The target is a DUF2922 domain-containing protein from Enterococcaceae, possibly just one domain of it.

Target sequence: MAKKSTMTEVLHLVFSNSSNKETVLKIANPKADLTRDRIEEVMISIIESSIFYWIEDSTVAKEAYIRRVYVDELVSIS

Starting nanobody binder, numbered sequentially along the chain: QVQLVESGGGLVQAGDSLRLSCAASGRTRSLPAVGWFRQALGKEREFVAVINWNGDDTYYTDSVKGRFTISRDNAKNTVYLQMNSLKPEDTAVYYCARILMPFSSSVRGGRGVDYWGQGTQVTVSS

Co-folded model of the target and the binder:
Amino acid sequence: MAKKSTMTEVLHLVFSNSSNKETVLKIANPKADLTRDRIEEVMISIIESSIFYWIEDSTVAKEAYIRRVYVDELVSIS
Amino acid sequence: QVQLVESGGGLVQAGDSLRLSCAASGRTRSLPAVGWFRQALGKEREFVAVINWNGDDTYYTDSVKGRFTISRDNAKNTVYLQMNSLKPEDTAVYYCARILMPFSSSVRGGRGVDYWGQGTQVTVSS
């Protein structure tokens, strides 16, 4: 049985407010060609839409990052 | 609905000081992050300064560094721009704006501005 190696990517969009409370939206399998400008546009659009209960007048886009998790399967028994 | 209202503009002489206020009115539990921009006659609106809601993160355009100070009073839902050592080149309509990403350098080009105030005129005579 060949070893199975997987990698997953989750884009984290981090918002903050005047109480220093952070809200993180997670987007699975983000497009590989995302640019800083496009990520900023998405975060701006989220705040302007006000569709989430945690959005308030002090809400700002704080940061965005991709978390990559690599899983190497060393043993597989089937 | 939150509105931003600028005040404190006026006619002064070179070397004088002025303090502009940007008051948030309407339904507000917290003061937004705010930036100041200005527009001189015949020119494009340019960035002046930005402050995060916590008051620790500030940034200024080079031409005003050391002369202008941005600050906030959260109890009054108000942001201030203290303008010292005013020059005729500072003559402009000054606008405050709600800033959605004060941590990004993109704000300096006007990106991430959600809402503008109506503006207050500052005129500096030589």

All structures and effects on binding here are a prediction model's estimates, not measurements.

## Variant 1

The starting design, our first incumbent, receives P32L, P102Y and R111G. In CDR1, Pro32 grazes target Asp57 and Ser58. In CDR3, Pro102 rests on target Val60, while Arg111 forms salt bridges with target Glu40 and Glu41, hydrogen-bonds to Asp37's backbone and touches Ile44. Is this bad news for binding?

Result: Yes, predicted binding suffers greatly, and the incumbent stays. No reliable pose emerges. Replacing two rigid prolines and a well-connected arginine may unsettle the loops, but the effects cannot be separated.

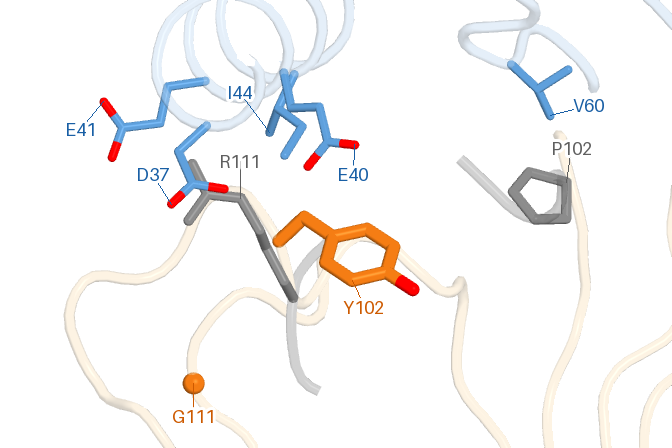
R111G and P102Y laid onto the starting pose near target Asp37, Glu40, Glu41, Ile44 and Val60, with old side chains gray, new ones orange and target residues blue. Only one of the repeated predictions is pictured each time, with dashes for its possible hydrogen bonds; the text follows the consensus of the predictions, so the two can differ.

## Variant 2

Binder Arg29 has no stable contact, Ser30 hydrogen-bonds to target Ser58, and Ser104 in CDR3 hydrogen-bonds to target Arg36 and Glu40. Briefly, what do R29Y, S30D and S104K do to binding?

Result: They severely impair it in the prediction, and are dropped. The model cannot place the binder with confidence. Repulsion is one possibility, since the aspartate would lie near the target's acidic Glu56 and Asp57, and the lysine near its Arg36.

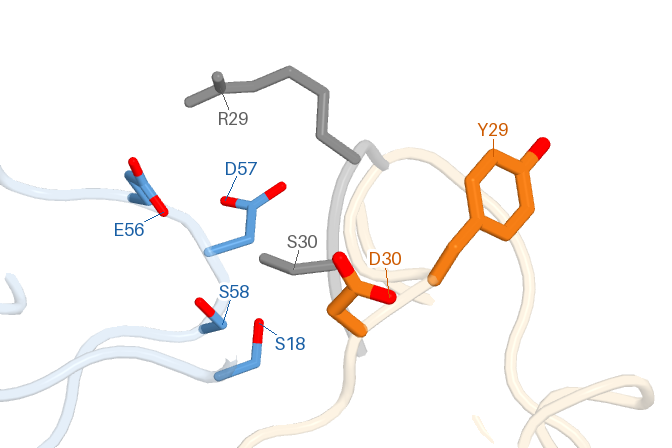
S30D and R29Y near target Glu56, Asp57 and Ser58.

## Variant 3

Binder Asn54, in CDR2, has no lasting contact with the target. Does N54R leave binding intact?

Result: No, predicted binding weakens, so the incumbent stands. With no dependable pose, contacts cannot explain why arginine fares worse in this setting.

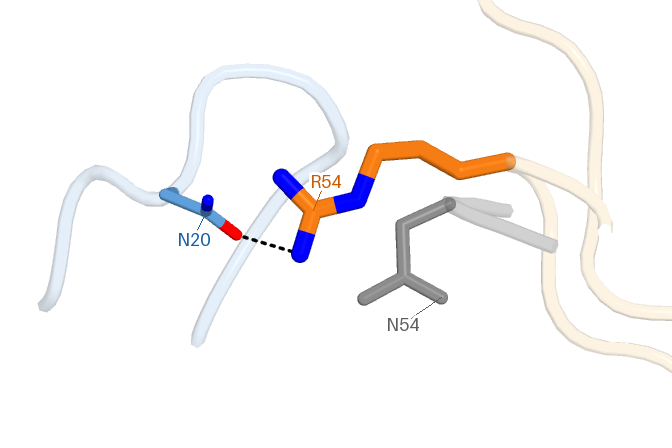
N54R near target Asn20.

## Variant 4

Binder Trp53, in CDR2, lies against target Asn17, Ser18 and Val60, while Gly109 in CDR3 has no regular partner. If the incumbent acquired W53T and G109R, which way would binding move?

Result: Upward, most likely, and both substitutions are kept. Thr53 retains those contacts and adds a hydrogen bond to target Ser58's backbone, while binder Asn54 gains one to target Asn20. A smaller, polar residue may let CDR2 settle closer. Arg109 finds no partner, though it could complement the target's negative charge from a distance.

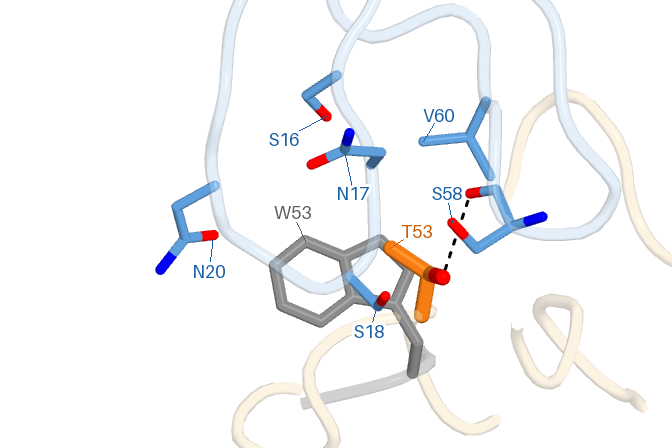
W53T among target Asn17, Ser18, Asn20, Ser58 and Val60.

## Variant 5

The binder's Asp56, in CDR2, makes no consistent contact, and its Asp114, in CDR3, sits close to the like-charged target Glu48. Is binding lower or higher after D56A and D114S?

Result: Higher, by prediction, and this becomes the incumbent. Ala56 stays clear of the target, Ser114 only brushes Glu48, and binder Thr53 loses some contacts. The gain plausibly comes from removing negative charge opposite an acidic surface.

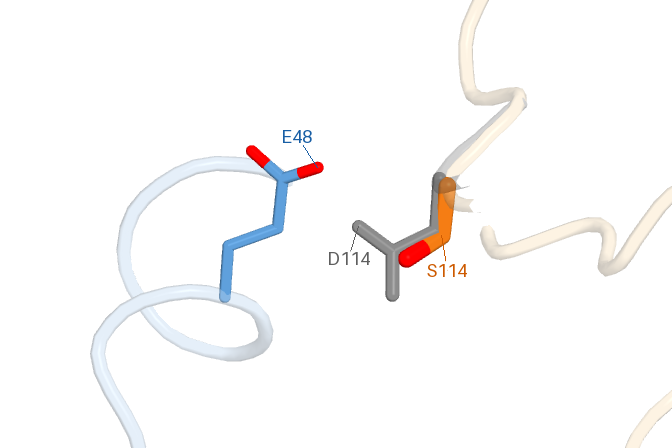
D114S beside target Glu48.

## Variant 6

In CDR3, Arg98 lies against target Asp57 and hydrogen-bonds to its backbone, Ser104 hydrogen-bonds to target Glu40, and Val113 skims target Glu48. Do R98H, S104H and V113S spell trouble for binding?

Result: Yes, predicted binding falls sharply, and none is kept. All three positions lose touch with the target, and binder Arg111 lets go of target Asp37. The combined loss may loosen CDR3.

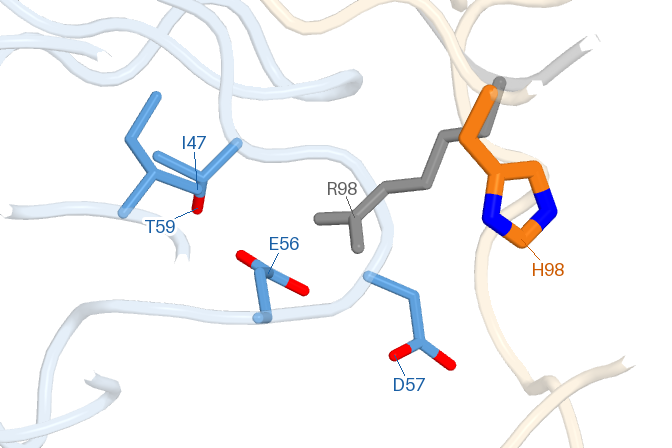
R98H near target Glu56, Asp57 and Thr59.

## Variant 7

Binder Arg29, in CDR1, now makes only glancing contact with target Asp57. In short, how does R29G affect binding?

Result: It is predicted to improve it, giving a new incumbent. The backbones of binder Gly29 and Arg27 hydrogen-bond to Asp57. Arg27 also bonds to target Ile55's backbone, and binder Thr28 meets target Glu56. Glycine's flexibility probably lets CDR1 fit around this target loop.

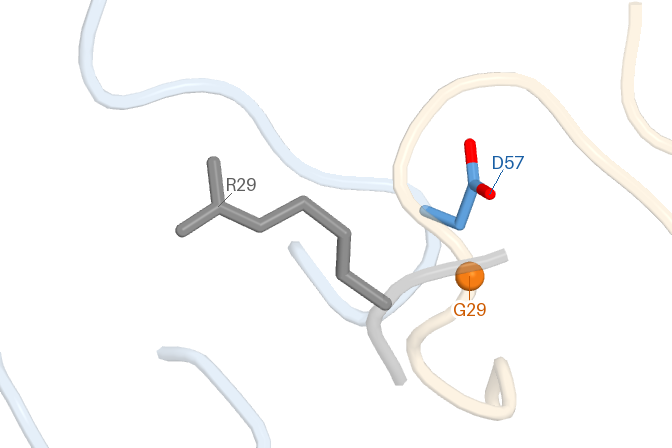
R29G beside target Asp57.

## Variant 8

Binder Ala33, in CDR1, grazes target Val60, Asn54 grazes target Asn20, and Pro102 rests on Val60. Does binding survive A33Q, N54R and P102E?

Result: Yes, and it is expected to improve, so all three carry forward. Gln33 packs against Val60, and Arg54 against target Ser18 and Asn20. Glu102 touches Val60 and Lys62 and forms a backbone hydrogen bond with target Ala61, perhaps because it has the amide hydrogen that proline lacks. N54R alone fared worse earlier, so its effect may depend on neighbors such as Thr53, or its companions may outweigh it.

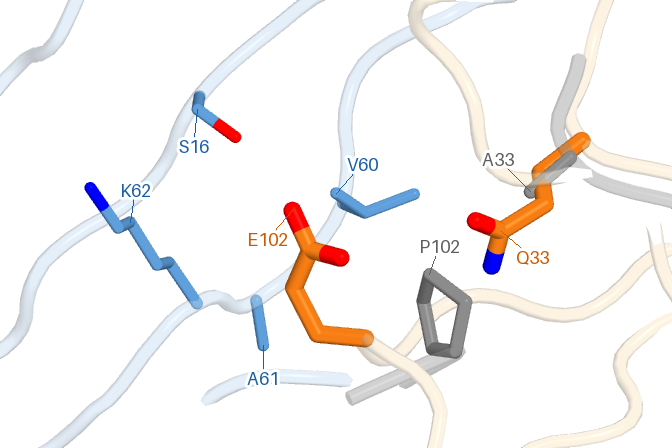
P102E and A33Q near target Val60, Ala61 and Lys62.

## Variant 9

Binder Arg98 hydrogen-bonds to target Asp57's backbone. Arg111 packs against target Asp37, bonds to its backbone and forms a salt bridge with Glu40. Suppose the incumbent takes R98H and R111D: where does binding go?

Result: Probably nowhere; the prediction is about level, and the incumbent remains. His98 preserves the hydrogen bond, and binder Ser30 gains one to target Glu56. Asp111 puts like charge beside Glu40, a cost the outcome does not reflect. The salt bridge seems dispensable here.

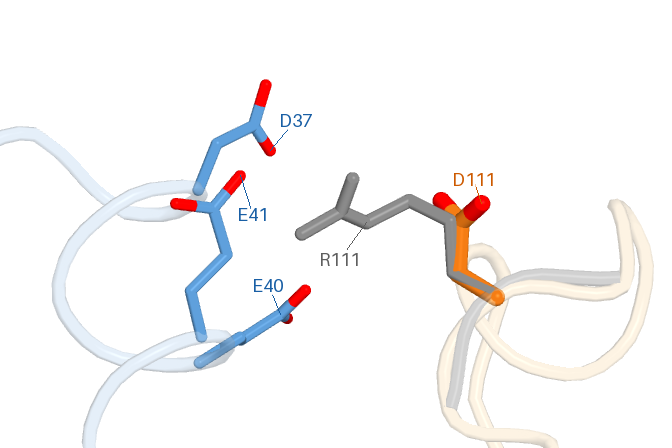
R111D near target Asp37, Glu40 and Glu41.

## Variant 10

Binder Ser30 hydrogen-bonds to the backbones of target Asp57 and Ser58, and to Ser58's side chain. Is binding weaker or stronger after S30L?

Result: Weaker, according to the model, so serine stays. Leu30 leans on target Glu56 without those bonds, and binder Thr53 loses its own bond to Ser58. A greasy side chain apparently cannot replace the hydroxyl on this polar loop.

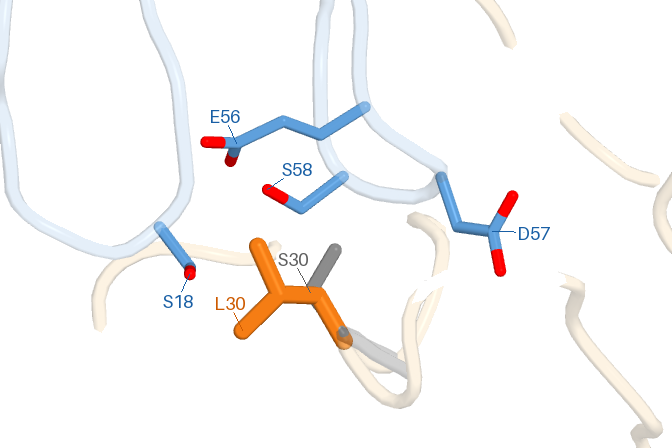
S30L near target Glu56, Asp57 and Ser58.

## Variant 11

Binder Ser114 now rests against target Glu48. Is S114T bad news for binding?

Result: No, the prediction is neutral, and the incumbent holds. Thr114 touches Glu48 only lightly. Either small, uncharged side chain seems acceptable beside this acid.

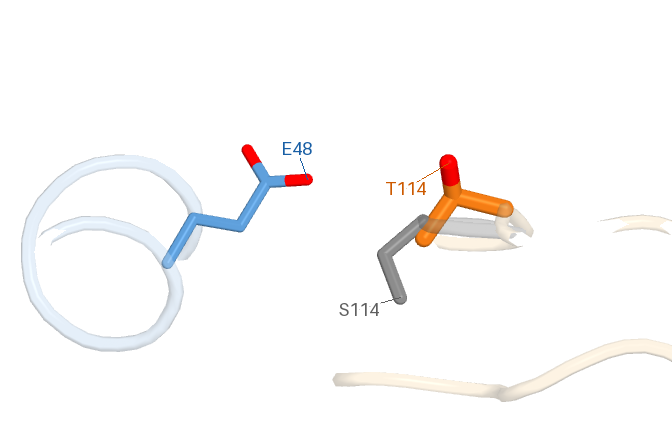
S114T beside target Glu48.

## Variant 12

Binder Ser30 bonds to target Asp57 and Ser58. Leu100, in CDR3, packs against target helix residues Ile44, Ile47 and Glu48 and pairs its backbone with Ala61. Briefly, what do S30F and L100V mean for binding?

Result: A large predicted loss, and both are discarded. Phe30 trades its hydrogen bonds for contact with target Glu56, and binder Thr28 loses hold of Glu56 and Asp57. Val100 keeps its other contacts but no longer reaches Glu48. Both sites may contribute.

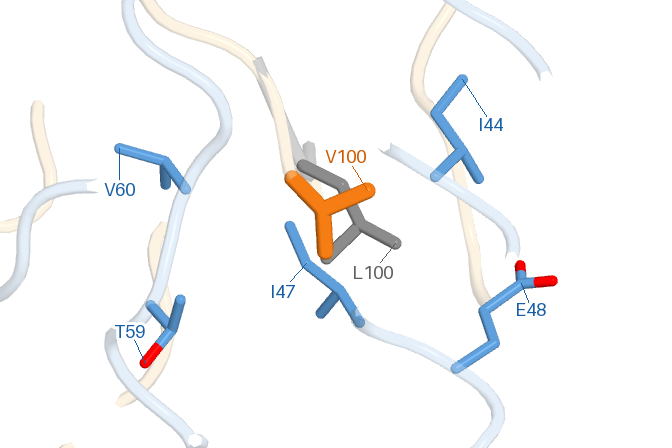
L100V against target Ile44, Ile47 and Glu48.

## Variant 13

Binder Ser30 and Thr53 both hydrogen-bond to target Ser58, and Thr53 also touches target Asn17 and Val60. Do S30N and T53I leave binding intact?

Result: Yes, predicted binding is essentially unchanged, and the incumbent is retained. Asn30 hydrogen-bonds to target Glu56 and Asp57's backbone, probably filling serine's role. Ile53 packs against target Asn17, Ser18 and Ser58, suggesting that threonine's hydroxyl is optional.

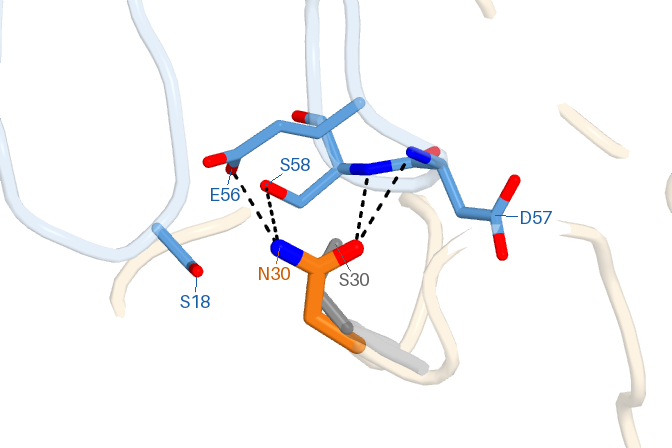
S30N near target Glu56, Asp57 and Ser58.

## Variant 14

Binder Arg54 lies against target Ser18 and Asn20, while Glu102 touches target Val60 and Lys62 and bonds to Ala61's backbone. If R54N and E102P restored the starting residues, which way would binding move?

Result: Downward, most likely, so neither is adopted. Asn54 keeps both contacts and adds a hydrogen bond to Asn20, whereas Pro102 retains only Lys62. That points toward the lost backbone pairing, though it is not tested alone.

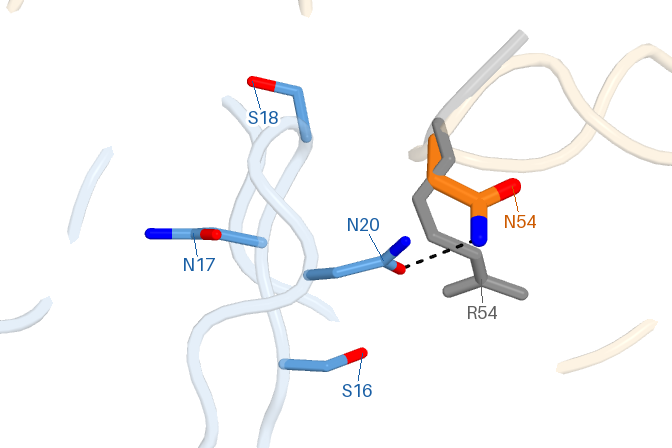
R54N near target Ser18 and Asn20.

## Variant 15

Binder Ser30 and Arg98 hydrogen-bond to the target loop around Asp57, and Arg111 engages target Asp37 and Glu40. Is binding lower or higher after S30Y, R98Y and R111Y?

Result: Far lower in the prediction, leaving the incumbent in place. No trustworthy pose is found. Three bulky rings may fit these polar sites poorly, but none can be singled out.

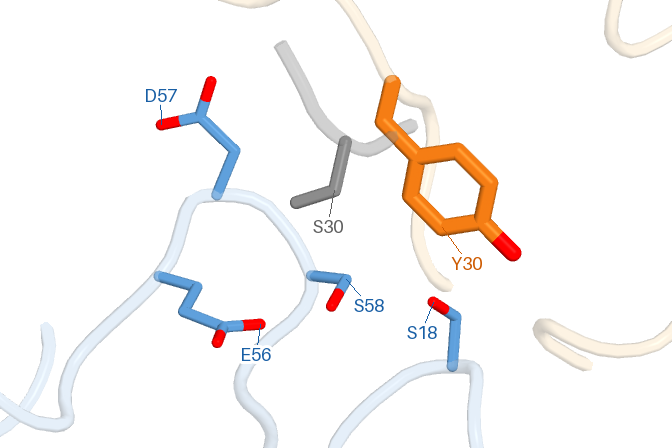
S30Y near target Glu56, Asp57 and Ser58.

## Variant 16

Binder Thr53 touches target Asn17 and Val60 and bonds to Ser58's backbone, while Arg111 holds target Asp37 and Glu40. Do T53W and R111G harm binding?

Result: Yes, predicted binding drops steeply, and the variant is set aside. Trp53 packs against Asn17, Ser18 and Val60 without the hydrogen bond, Gly111 loses contact, and binder Gly29 releases target Asp57. Since aspartate was tolerated at 111, tryptophan's bulk or glycine's floppiness seems a likelier cause than lost charge.

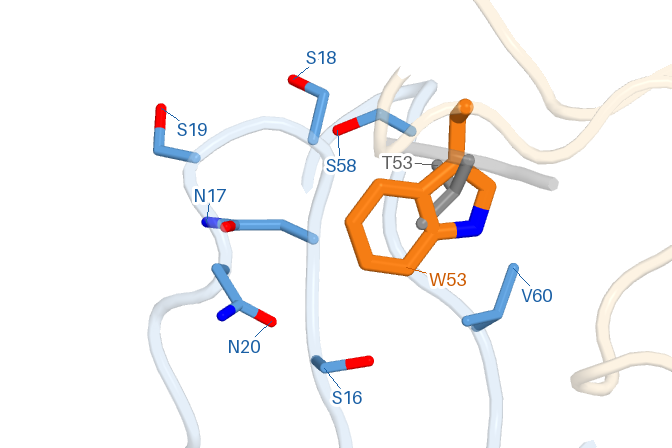
T53W among target Asn17, Ser18, Ser58 and Val60.

## Variant 17

Binder Arg54 touches target Ser18 and Asn20, and Met101 in CDR3 lies across target Glu40 and Ile44. In brief, how does binding fare with R54N and M101G?

Result: It is predicted to fall greatly, and the incumbent stays. Asn54 hydrogen-bonds to Asn20, but Gly101 merely brushes target Ala61, and binder Arg111 loses its bonds to target Asp37 and Glu40. Methionine probably helps seat CDR3 on the helix, although R54N may share the blame.

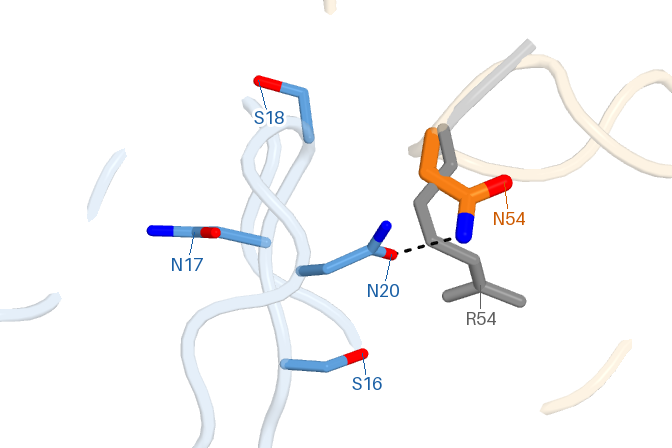
R54N near target Ser18 and Asn20.

## Variant 18

Binder Leu100 covers target Ile44, Ile47 and Glu48, and Arg111 engages target Asp37 and Glu40. Is binding preserved after L100A and R111S?

Result: No, modelled binding declines, and neither is kept. Ala100 retains its backbone bond to target Ala61 but packs only against Ile44, while Ser111 scarcely reaches Glu40. Reduced cover of the hydrophobic patch is a plausible cause.

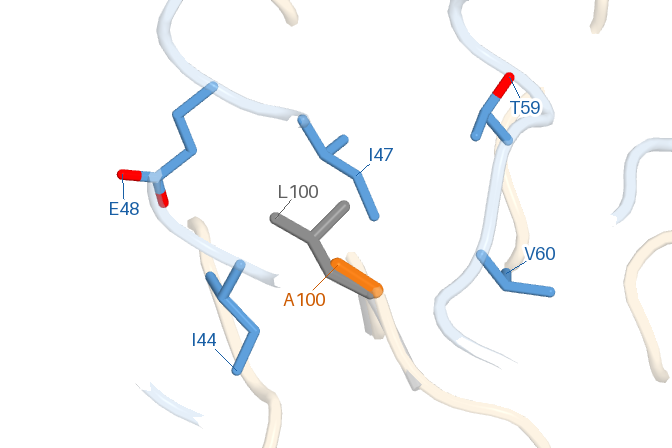
L100A near target Ile44, Ile47 and Glu48.

## The final design

The best design is variant 8, carrying R29G, A33Q, W53T, N54R, D56A, P102E, G109R and D114S. Its modelled interface is confident, and it is predicted to bind far better than the start.

Final sequence: QVQLVESGGGLVQAGDSLRLSCAASGRTGSLPQVGWFRQALGKEREFVAVINTRGADTYYTDSVKGRFTISRDNAKNTVYLQMNSLKPEDTAVYYCARILMEFSSSVRRGRGVSYWGQGTQVTVSS

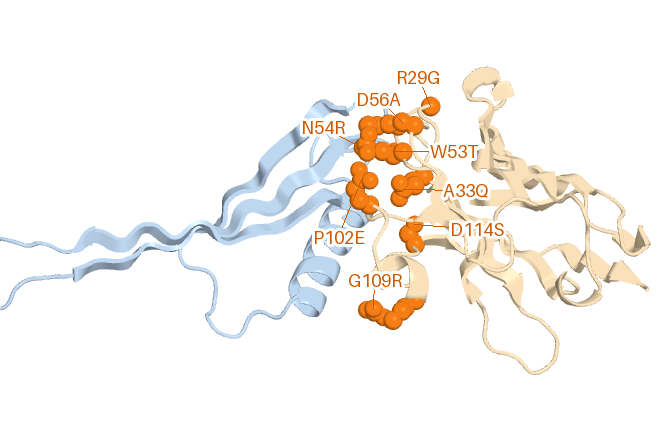
The final complex, with the target pale blue, the binder pale orange and side chains that differ from the start as orange spheres.

## What this target wants

On the target helix, the predictions favor substantial hydrophobic side chains: binder Leu100 over Ile44 and Ile47, and Met101 over Ile44 and Glu40. Every variant that shrinks either fares worse, though always with another substitution present. Binder positions 100 and 102 also pair their backbones with target Ala61, which argues for glutamate over proline at 102.

At the target's Glu56 to Ser58 loop, the predictions favor a flexible, hydrogen-bonding CDR1, with glycine at 29 and serine or asparagine at 30. Leucine at 30 is disfavored, and variants with aromatics or aspartate there fare badly. Near target Asn17 and Ser18, binder position 53 appears to suit threonine or isoleucine better than tryptophan, while arginine at 54 features in a gain only after other substitutions.

Beside target Glu48, the predictions favor a small neutral residue at binder position 114 over aspartate. Charge matching is not a universal rule, however: binder Arg111 bridges to target Glu40, yet a variant with R111D and R98H holds level. The main things to avoid appear to be bulk against the polar loop and lost packing on the helix.